# Mutating a minibinder against beta-crystallin A2

The target is beta-crystallin A2: MSTDRERRSGPPRSAAKDLPMTSQHMESLGQFKIIVWEEENFQGKRSEFLMECPNVMERGFRKIRSIKVETGPWVGFEYPEYQGQQFILEKGDYPHWEAWSGNSGYRTDHLLSFRAIRCANHNDSKLTLYEGENFQGYKFELTDDYPSLQAMGWGSKEVASIRVHSGAWVAYQYPGYRGYQYILERDRQNGEFRKYSEYSTQAHTSQIQSIRRVQH

The starting design is a 64-residue minibinder: GKRVRVKLLSVEIYKQYIANKKSTLYTFKIDVYDKDTGKTTKRDLLIMLDKDGKILFIILVKQQ

In silico complex, binder last:
Amino acid sequence: MSTDRERRSGPPRSAAKDLPMTSQHMESLGQFKIIVWEEENFQGKRSEFLMECPNVMERGFRKIRSIKVETGPWVGFEYPEYQGQQFILEKGDYPHWEAWSGNSGYRTDHLLSFRAIRCANHNDSKLTLYEGENFQGYKFELTDDYPSLQAMGWGSKEVASIRVHSGAWVAYQYPGYRGYQYILERDRQNGEFRKYSEYSTQAHTSQIQSIRRVQH
Amino acid sequence: GKRVRVKLLSVEIYKQYIANKKSTLYTFKIDVYDKDTGKTTKRDLLIMLDKDGKILFIILVKQQ
Repeated sequence: MSTDRERRSGPPRSAAKDLPMTSQHMESLGQFKIIVWEEENFQGKRSEFLMECPNVMERGFRKIRSIKVETGPWVGFEYPEYQGQQFILEKGDYPHWEAWSGNSGYRTDHLLSFRAIRCANHNDSKLTLYEGENFQGYKFELTDDYPSLQAMGWGSKEVASIRVHSGAWVAYQYPGYRGYQYILERDRQNGEFRKYSEYSTQAHTSQIQSIRRVQH
Repeated sequence: GKRVRVKLLSVEIYKQYIANKKSTLYTFKIDVYDKDTGKTTKRDLLIMLDKDGKILFIILVKQQ
């Protein structure tokens, strides 16, 4: 008798299903709420999320076309499992894809995963940009928003490594907070991003020409 | 001041959300002629406005 299904599935952890609304869940209820819709202008199928969503299709969505962020901030991703282009989602209404796309030049209506950004909105946001990988070469410390890194004397269109000392930041491909977006969080990788592939999930360029602090 | 002549070549307009606010970025592509040196340089003048027309920033950068 017996089947491999019973062995493979193992006894389900009733304790796991019964994991209470713990301090983590209660914190999410008090700090993070995002509402997503399948159609533009807050139409069609909708769902509220108080915690991360690694794949919206597991909740019956084919796509997300509008979003309201009640409390945040959040980061959305083009593909499931936090892959692809990154889109900052701060408190506010996003009635269509162009509202969160950053004018990246790669037009896609895919936003298939998202998660909260838990380290934003503290009074002491600090980040260091480096010319070389592994925190080498010329560096510049930031404690404020910069709509152009060139204007502050950063002579390259690229940043090779980044150390986030505090807060959460959005780096942008072009001046004026435009283009691909890279979300940089103190509580990811201990704030240490030694090369392009550590802060990009699928950007086509390592250009970073503007940067600002994430707002909650 | 500086003695320059500015010639507007084109403007690009981008609508986006920045820090929970609907904003419009104007990128003015300009030639800047320096009368003292006779040299022309290409610059982008970036102006971002909020939904009410308030200037959020103005910045001059090397043209992209």

The site has two neighboring regions. Binder strand 1 and the loop after it lie along target residues from E90 to N103 and reach across to Y177, R178 and R212. Binder strands 2 to 4 cover the target's P175–G176–Y177 loop and the nearby stretch from P147 to A151, where rings and exposed backbone sit among polar side chains.

All structures and binding outcomes here are computed, not measured. Each design is made from, and compared with, the best one so far, called the reference.

## 1. N20H+L46R

Binder loop residue N20 rests against target K91 and hydrogen-bonds to its backbone, while L46, on strand 3, touches target P175. The pair likely makes a much looser binder than the reference.

No reliable bound structure emerges, so the new contacts are unknown. A charged arginine may be a poor partner for the nonpolar proline ring, but its effect cannot be separated from the histidine's.

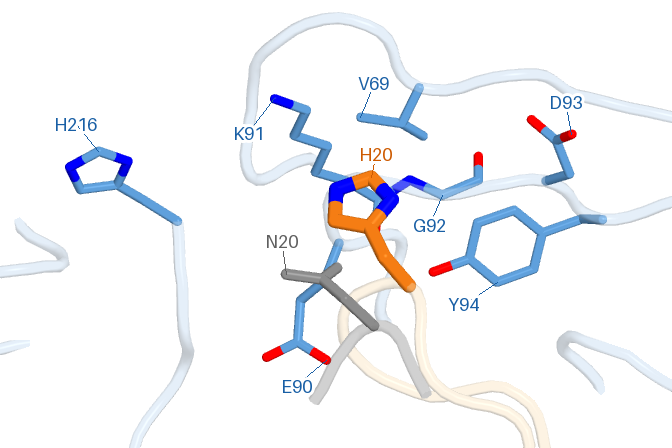
N20H is overlaid on the reference pose near target K91, G92 and Y94, with the old side chain gray, the new one orange and target residues blue. The close-ups each come from a single predicted structure, whose polar contacts are dashed; the discussion ignores those that don't recur across predictions.

## 2. L25V+L46R+K62Q

Binder L25, on strand 2, lies against target G176, L46 against P175, and K62, on strand 4, against Q150, where it also makes a backbone hydrogen bond. Predicted binding moves sharply downward.

The binder's placement is again uncertain. L46R is common to both designs so far, which casts suspicion on it without isolating it.

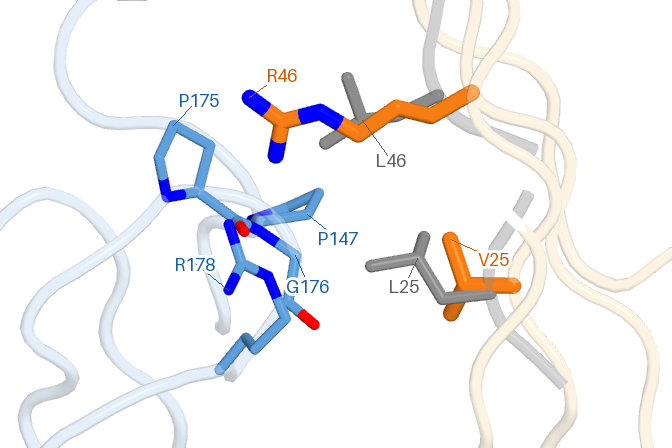
L46R and L25V are overlaid on the reference pose beside target P175, G176 and R178.

## 3. Y14R+Q16K+L46V

On binder strand 1, Y14 touches target N103 and R178, and Q16 hydrogen-bonds to N103 and the backbone of G176 and Y177. L46 covers target P175. With these mutations, the complex is predicted to weaken greatly.

There is no trustworthy pose to inspect. Placing two positive side chains near target R178 plausibly causes repulsion, and valine may be too short to cover P175.

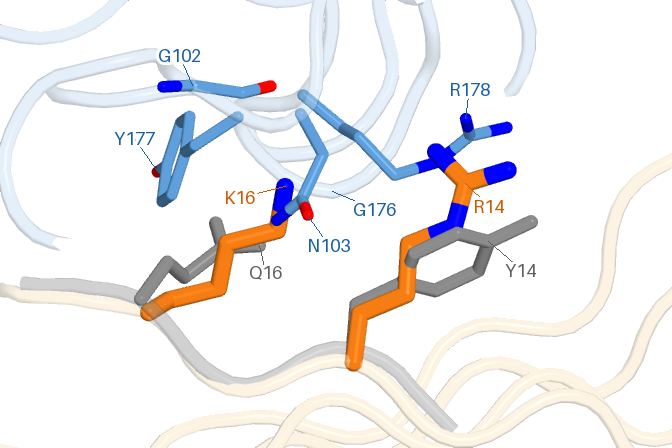
Y14R and Q16K are superimposed on the reference pose near target N103, Y177 and R178.

## 4. V61T

Binder V61, on strand 4, only grazes target S148 and Q150. In predicted binding, the V61T variant far outperforms the reference.

T61 sits against S148 and hydrogen-bonds to it. Threonine keeps valine's branched shape but replaces a methyl with a hydroxyl, which probably suits the polar serine. Elsewhere, binder L25 gains contact with target R178, while the N20–K91 and K62–Q150 hydrogen bonds disappear. V61T is carried forward into the new reference.

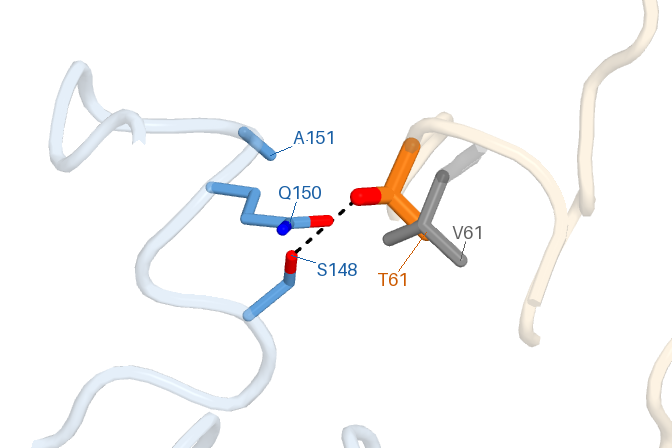
V61T is shown with target S148, Q150 and A151.

## 5. Y17V+L25Q

Binder Y17, on strand 1, leans on target A99, and L25 touches G176 and R178. The pair seems to hurt predicted binding.

V17 scarcely reaches A99, while Q25 hydrogen-bonds to R178 and the G176 backbone. These bonds may not repay the lost nonpolar packing, since polar groups must give up water to form them.

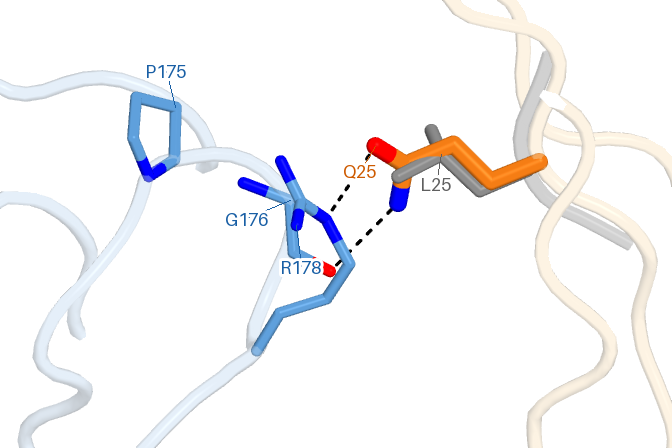
L25Q is shown with target P175, G176 and R178.

## 6. L46Y+Q64E

Binder L46 and the C-terminal Q64 both touch target P175, and Q64 hydrogen-bonds to Q209. These mutations are expected to give a much looser binder.

Y46 still meets P175, but E64 trades its former contacts for a salt bridge with target K157. Binder T61 loses its hold on S148, and I59 leaves A151. This loosening along strand 4 may outweigh both the salt bridge and the regained N20–K91 bond and F57–G176 contact.

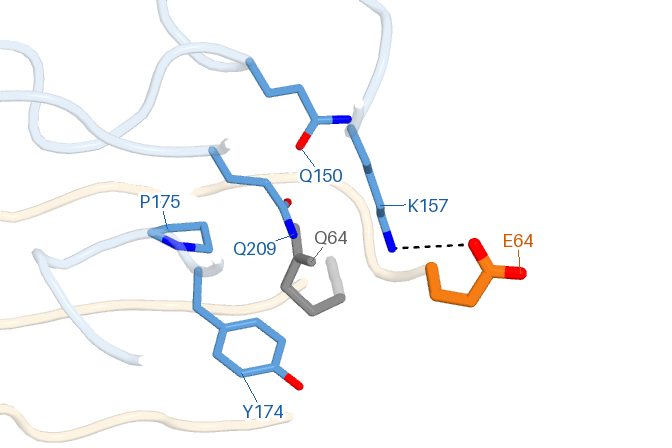
Q64E is shown with target K157, P175 and Q209.

## 7. F57A+I59L

On binder strand 4, F57 lies against target P147 and Y177, and I59 against P147, S148 and A151. The direction of predicted binding is downward.

L59 keeps the same partners, but A57 only brushes P147. Binder M48 now meets Y177, while Q16 loses its bond to the Y177 backbone and T61 its packing against S148. Losing the aromatic ring may matter, but so may the altered shape at position 59.

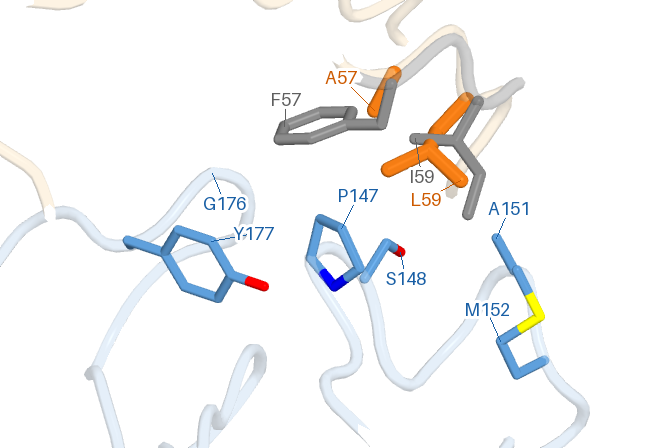
F57A and I59L are shown with target P147, S148, A151 and Y177.

## 8. Y17E+N20K+L60I

In the reference, binder Y17 touches target A99, N20 lies against G92 and Y94, and L60, on strand 4, just reaches A151. With all three changed, the modelled complex weakens severely.

No dependable binding mode is found. The two new charges may be poorly accommodated where neutral side chains used to pack, although no single mutation can be blamed.

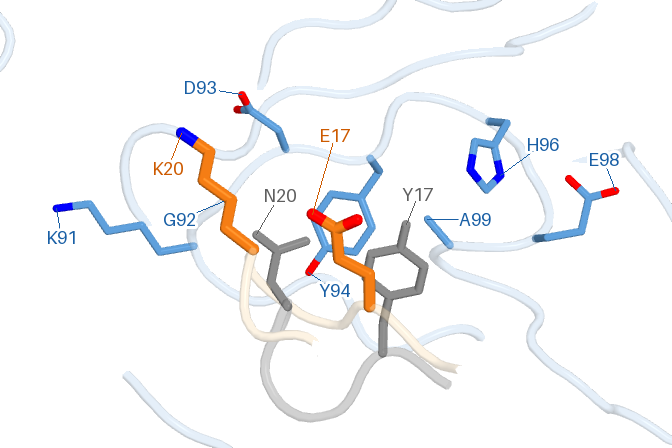
N20K and Y17E are overlaid on the reference pose near target G92, Y94, E98 and A99.

## 9. L25K+Q64E

Binder L25 contacts target G176 and R178, while Q64 touches P175 and bonds to Q209. The variant's computed binding falls far short of the reference's.

The new contacts cannot be assigned with confidence. Lysine would bring a positive charge close to R178, and Q64E has already appeared in one unfavorable pair, so either could contribute.

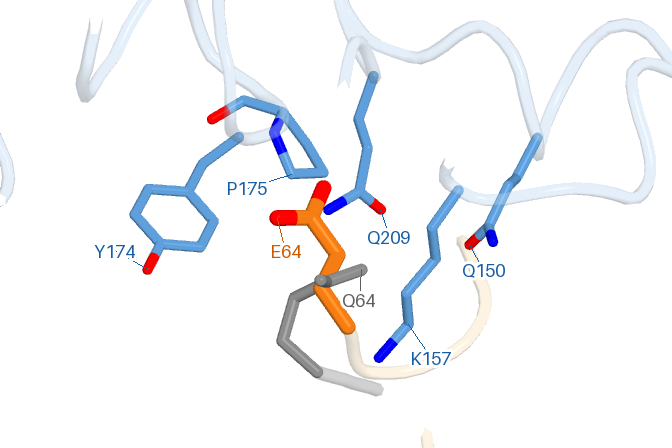
Q64E is superimposed on the reference pose beside target K157, P175 and Q209.

## 10. I59L

Binder I59, which touches target P147, S148 and A151, now changes alone. The mutation seems to hurt predicted binding badly.

L59 keeps P147 and S148 but loses A151, a small difference that hardly explains the drop. Leucine branches one carbon farther from the backbone, and this strand position may prefer a beta-branched residue. The loss is larger than with F57A+I59L, so that design cannot establish that F57A is harmful.

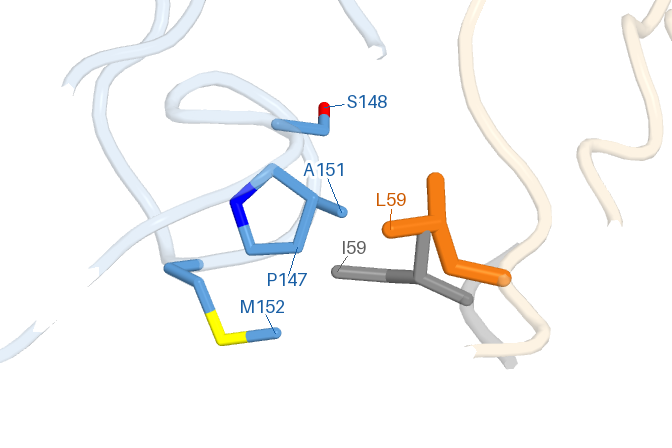
I59L is shown with target P147, S148, A151 and M152.

## 11. Y14F+Q64F

Binder Y14 meets target N103 and R178, and Q64 meets P175 and Q209. The two phenylalanines likely make a looser binder than the reference.

F14 retains R178 but loses N103. F64 shifts to target Q150 and K157, and binder T61 no longer packs against S148. Both mutations remove polar groups, suggesting that the tyrosine hydroxyl, the glutamine amide or both are useful.

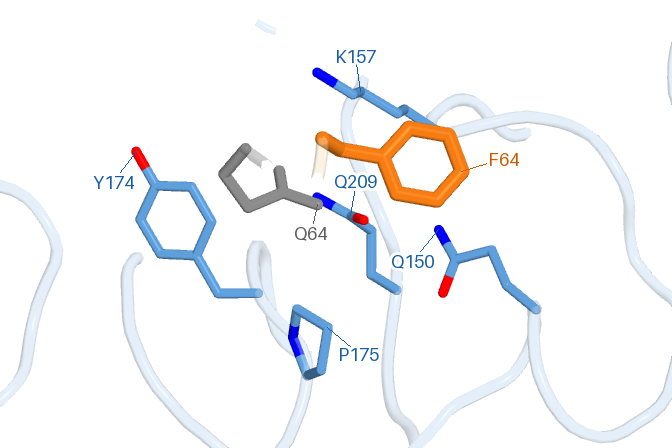
Q64F is shown with target Q150, K157, P175 and Q209.

## 12. Q16D+F57Y+L60A

Binder Q16 hydrogen-bonds to the target backbone at G176 and Y177, F57 contacts P147 and Y177, and L60 skims A151. Computed binding turns steeply downward.

The bound arrangement is too uncertain to interpret. Aspartate is shorter than glutamine and its charged side chain cannot donate hydrogen bonds, so it may fail to engage the backbone. The other mutations could also contribute.

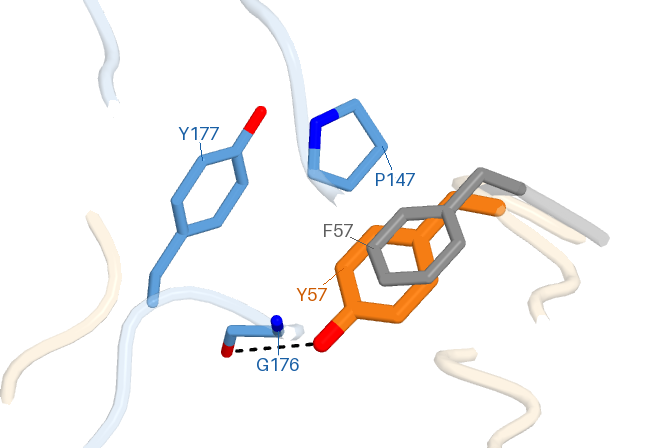
F57Y is shown with target P147, G176 and Y177.

## 13. I18Q+T61Y

Binder I18, on strand 1, nestles against target Y177 and R212, while T61 bonds to S148. Owing to these mutations, the complex is expected to weaken greatly.

The prediction settles on no convincing pose. Glutamine puts a polar group in place of hydrophobic packing, and tyrosine is probably too long to reproduce threonine's hydrogen bond.

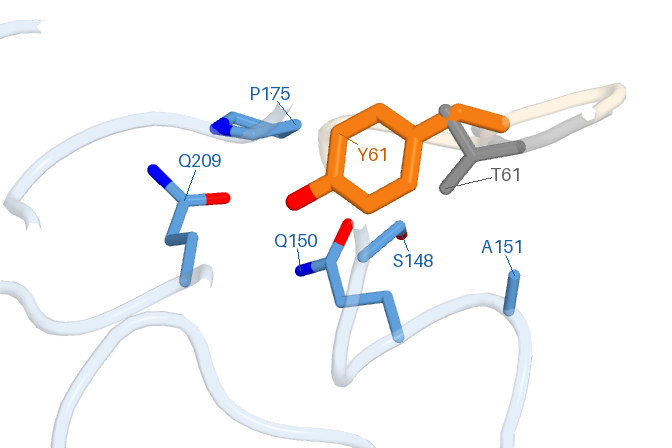
T61Y is overlaid on the reference pose near target S148, Q150 and P175.

## 14. Y14R+Q64E

Binder Y14 rests on target N103 and R178, and Q64 touches P175 while bonding to Q209. This variant is predicted to underperform the reference by a wide margin.

R14 still touches R178, bringing like charges together, which is probably unfavorable. E64 leaves its old partners for a backbone hydrogen bond with target K157, and binder L25 loses G176. Either mutation could account for the decline.

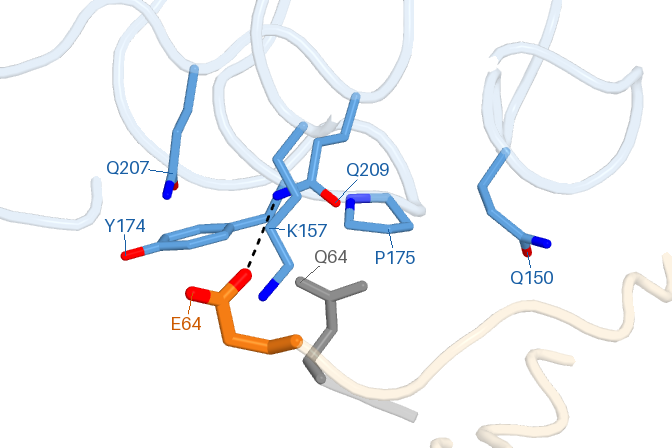
Q64E is shown among target Q150, K157, P175 and Q209.

## 15. N20A+Q63A

Binder N20 lies against target G92 and Y94, whereas Q63, in the C-terminal tail, has no persistent target contact. The two alanines seem to help predicted binding.

A20 keeps the same partners, A63 remains free, and binder Y17 gains contact with target P95. A smaller residue at position 20 may let the loop settle more comfortably, though Q63A could contribute indirectly. Both mutations join V61T in the reference.

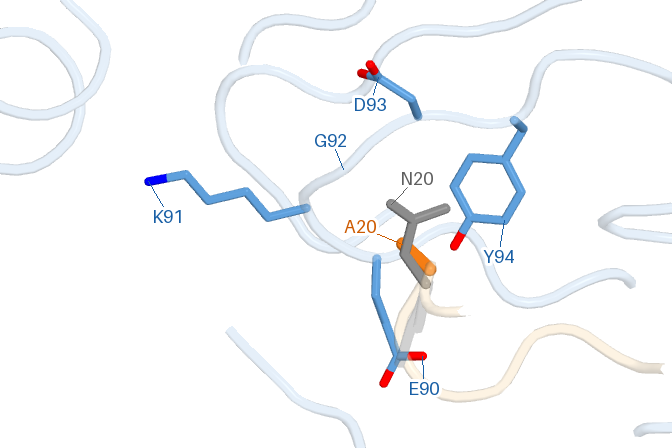
N20A is shown with target K91, G92 and Y94.

## 16. I18V+L46A

Binder I18 contacts target Y177 and R212, and L46 covers P175. Shortening both is predicted to make a far looser binder.

No credible complex is available to show the new contacts. Both replacements remain nonpolar, which suggests that side-chain reach matters at one or both positions.

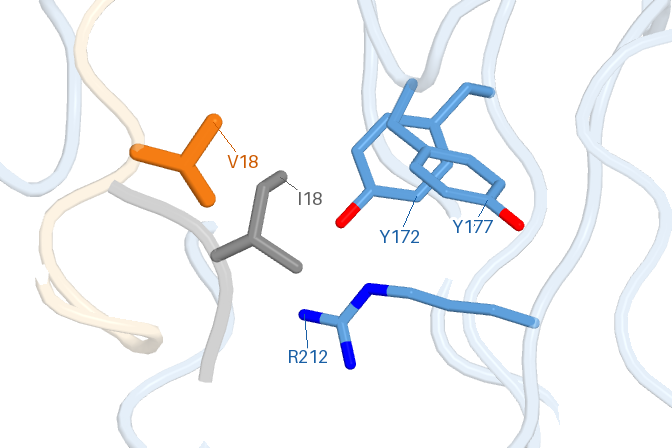
I18V is superimposed on the reference pose beside target Y172, Y177 and R212.

## 17. S23T+I59V+K62P

Binder S23, on strand 2, makes no lasting target contact. I59 touches target P147, S148 and A151, and K62 touches Q150. Predicted binding moves upward, and all three mutations are kept.

T23 stays off the interface, V59 meets P147 and S148, and P62 retains Q150. Binder T61 loses packing against S148 but keeps its hydrogen bond. These contacts do not explain the gain, though proline might help by restricting the backbone. V59 gives up A151 just as L59 did in design 10, so beta branching fits the results at this position better than A151 contact does.

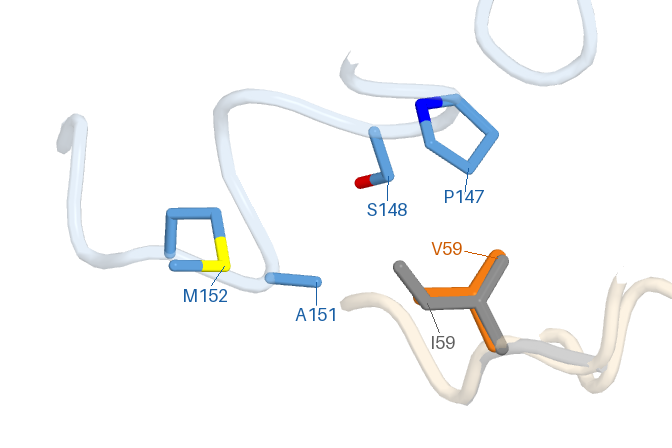
I59V is shown with target P147, S148, A151 and M152.

## The resulting binder

The best design overall carries N20A+S23T+I59V+V61T+K62P+Q63A and is predicted to bind far better than the start, with a confidently modelled interface.

Its sequence is: GKRVRVKLLSVEIYKQYIAAKKTTLYTFKIDVYDKDTGKTTKRDLLIMLDKDGKILFIVLTPAQ

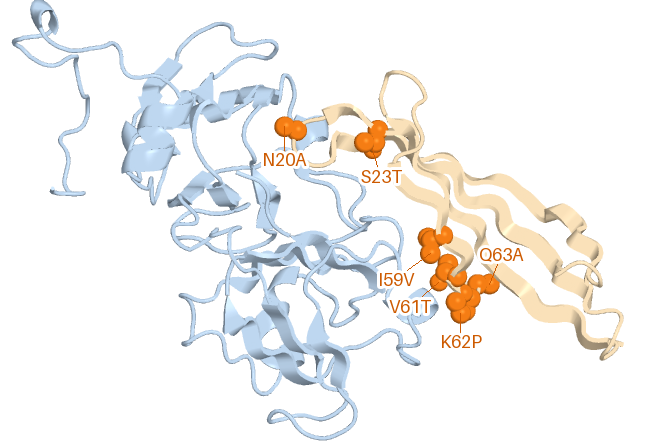
The final complex shows the target in pale blue and the binder in pale orange, with side chains that differ from the start as orange spheres.

## What this target wants

The clearest preferences come from single mutations on binder strand 4. The predictions favor threonine at 61, offering a compact hydrogen-bonding partner to target S148. At 59, beside target P147, they favor isoleucine over leucine, and valine, also beta-branched, is accepted in combination.

The remaining preferences rest on combined mutations and are less certain. Around the target's P175–R178 loop, the favored designs keep sizeable hydrophobic side chains at binder I18, L25, L46 and F57. They also keep Q16 for bonding to the target backbone, Y14 against target N103 and R178, Y17 against P95 and A99, and a neutral Q64 beside P175. A small alanine fits at binder position 20, and proline fits at 62.

The predictions argue against positive charges at binder positions 14, 16 and 25, near target R178, and against glutamate at 64, arginine at 46 or shortening 18 and 46 together. They favor preserving the nonpolar packing and adding a polar group where it can meet a partner with little change in side-chain shape.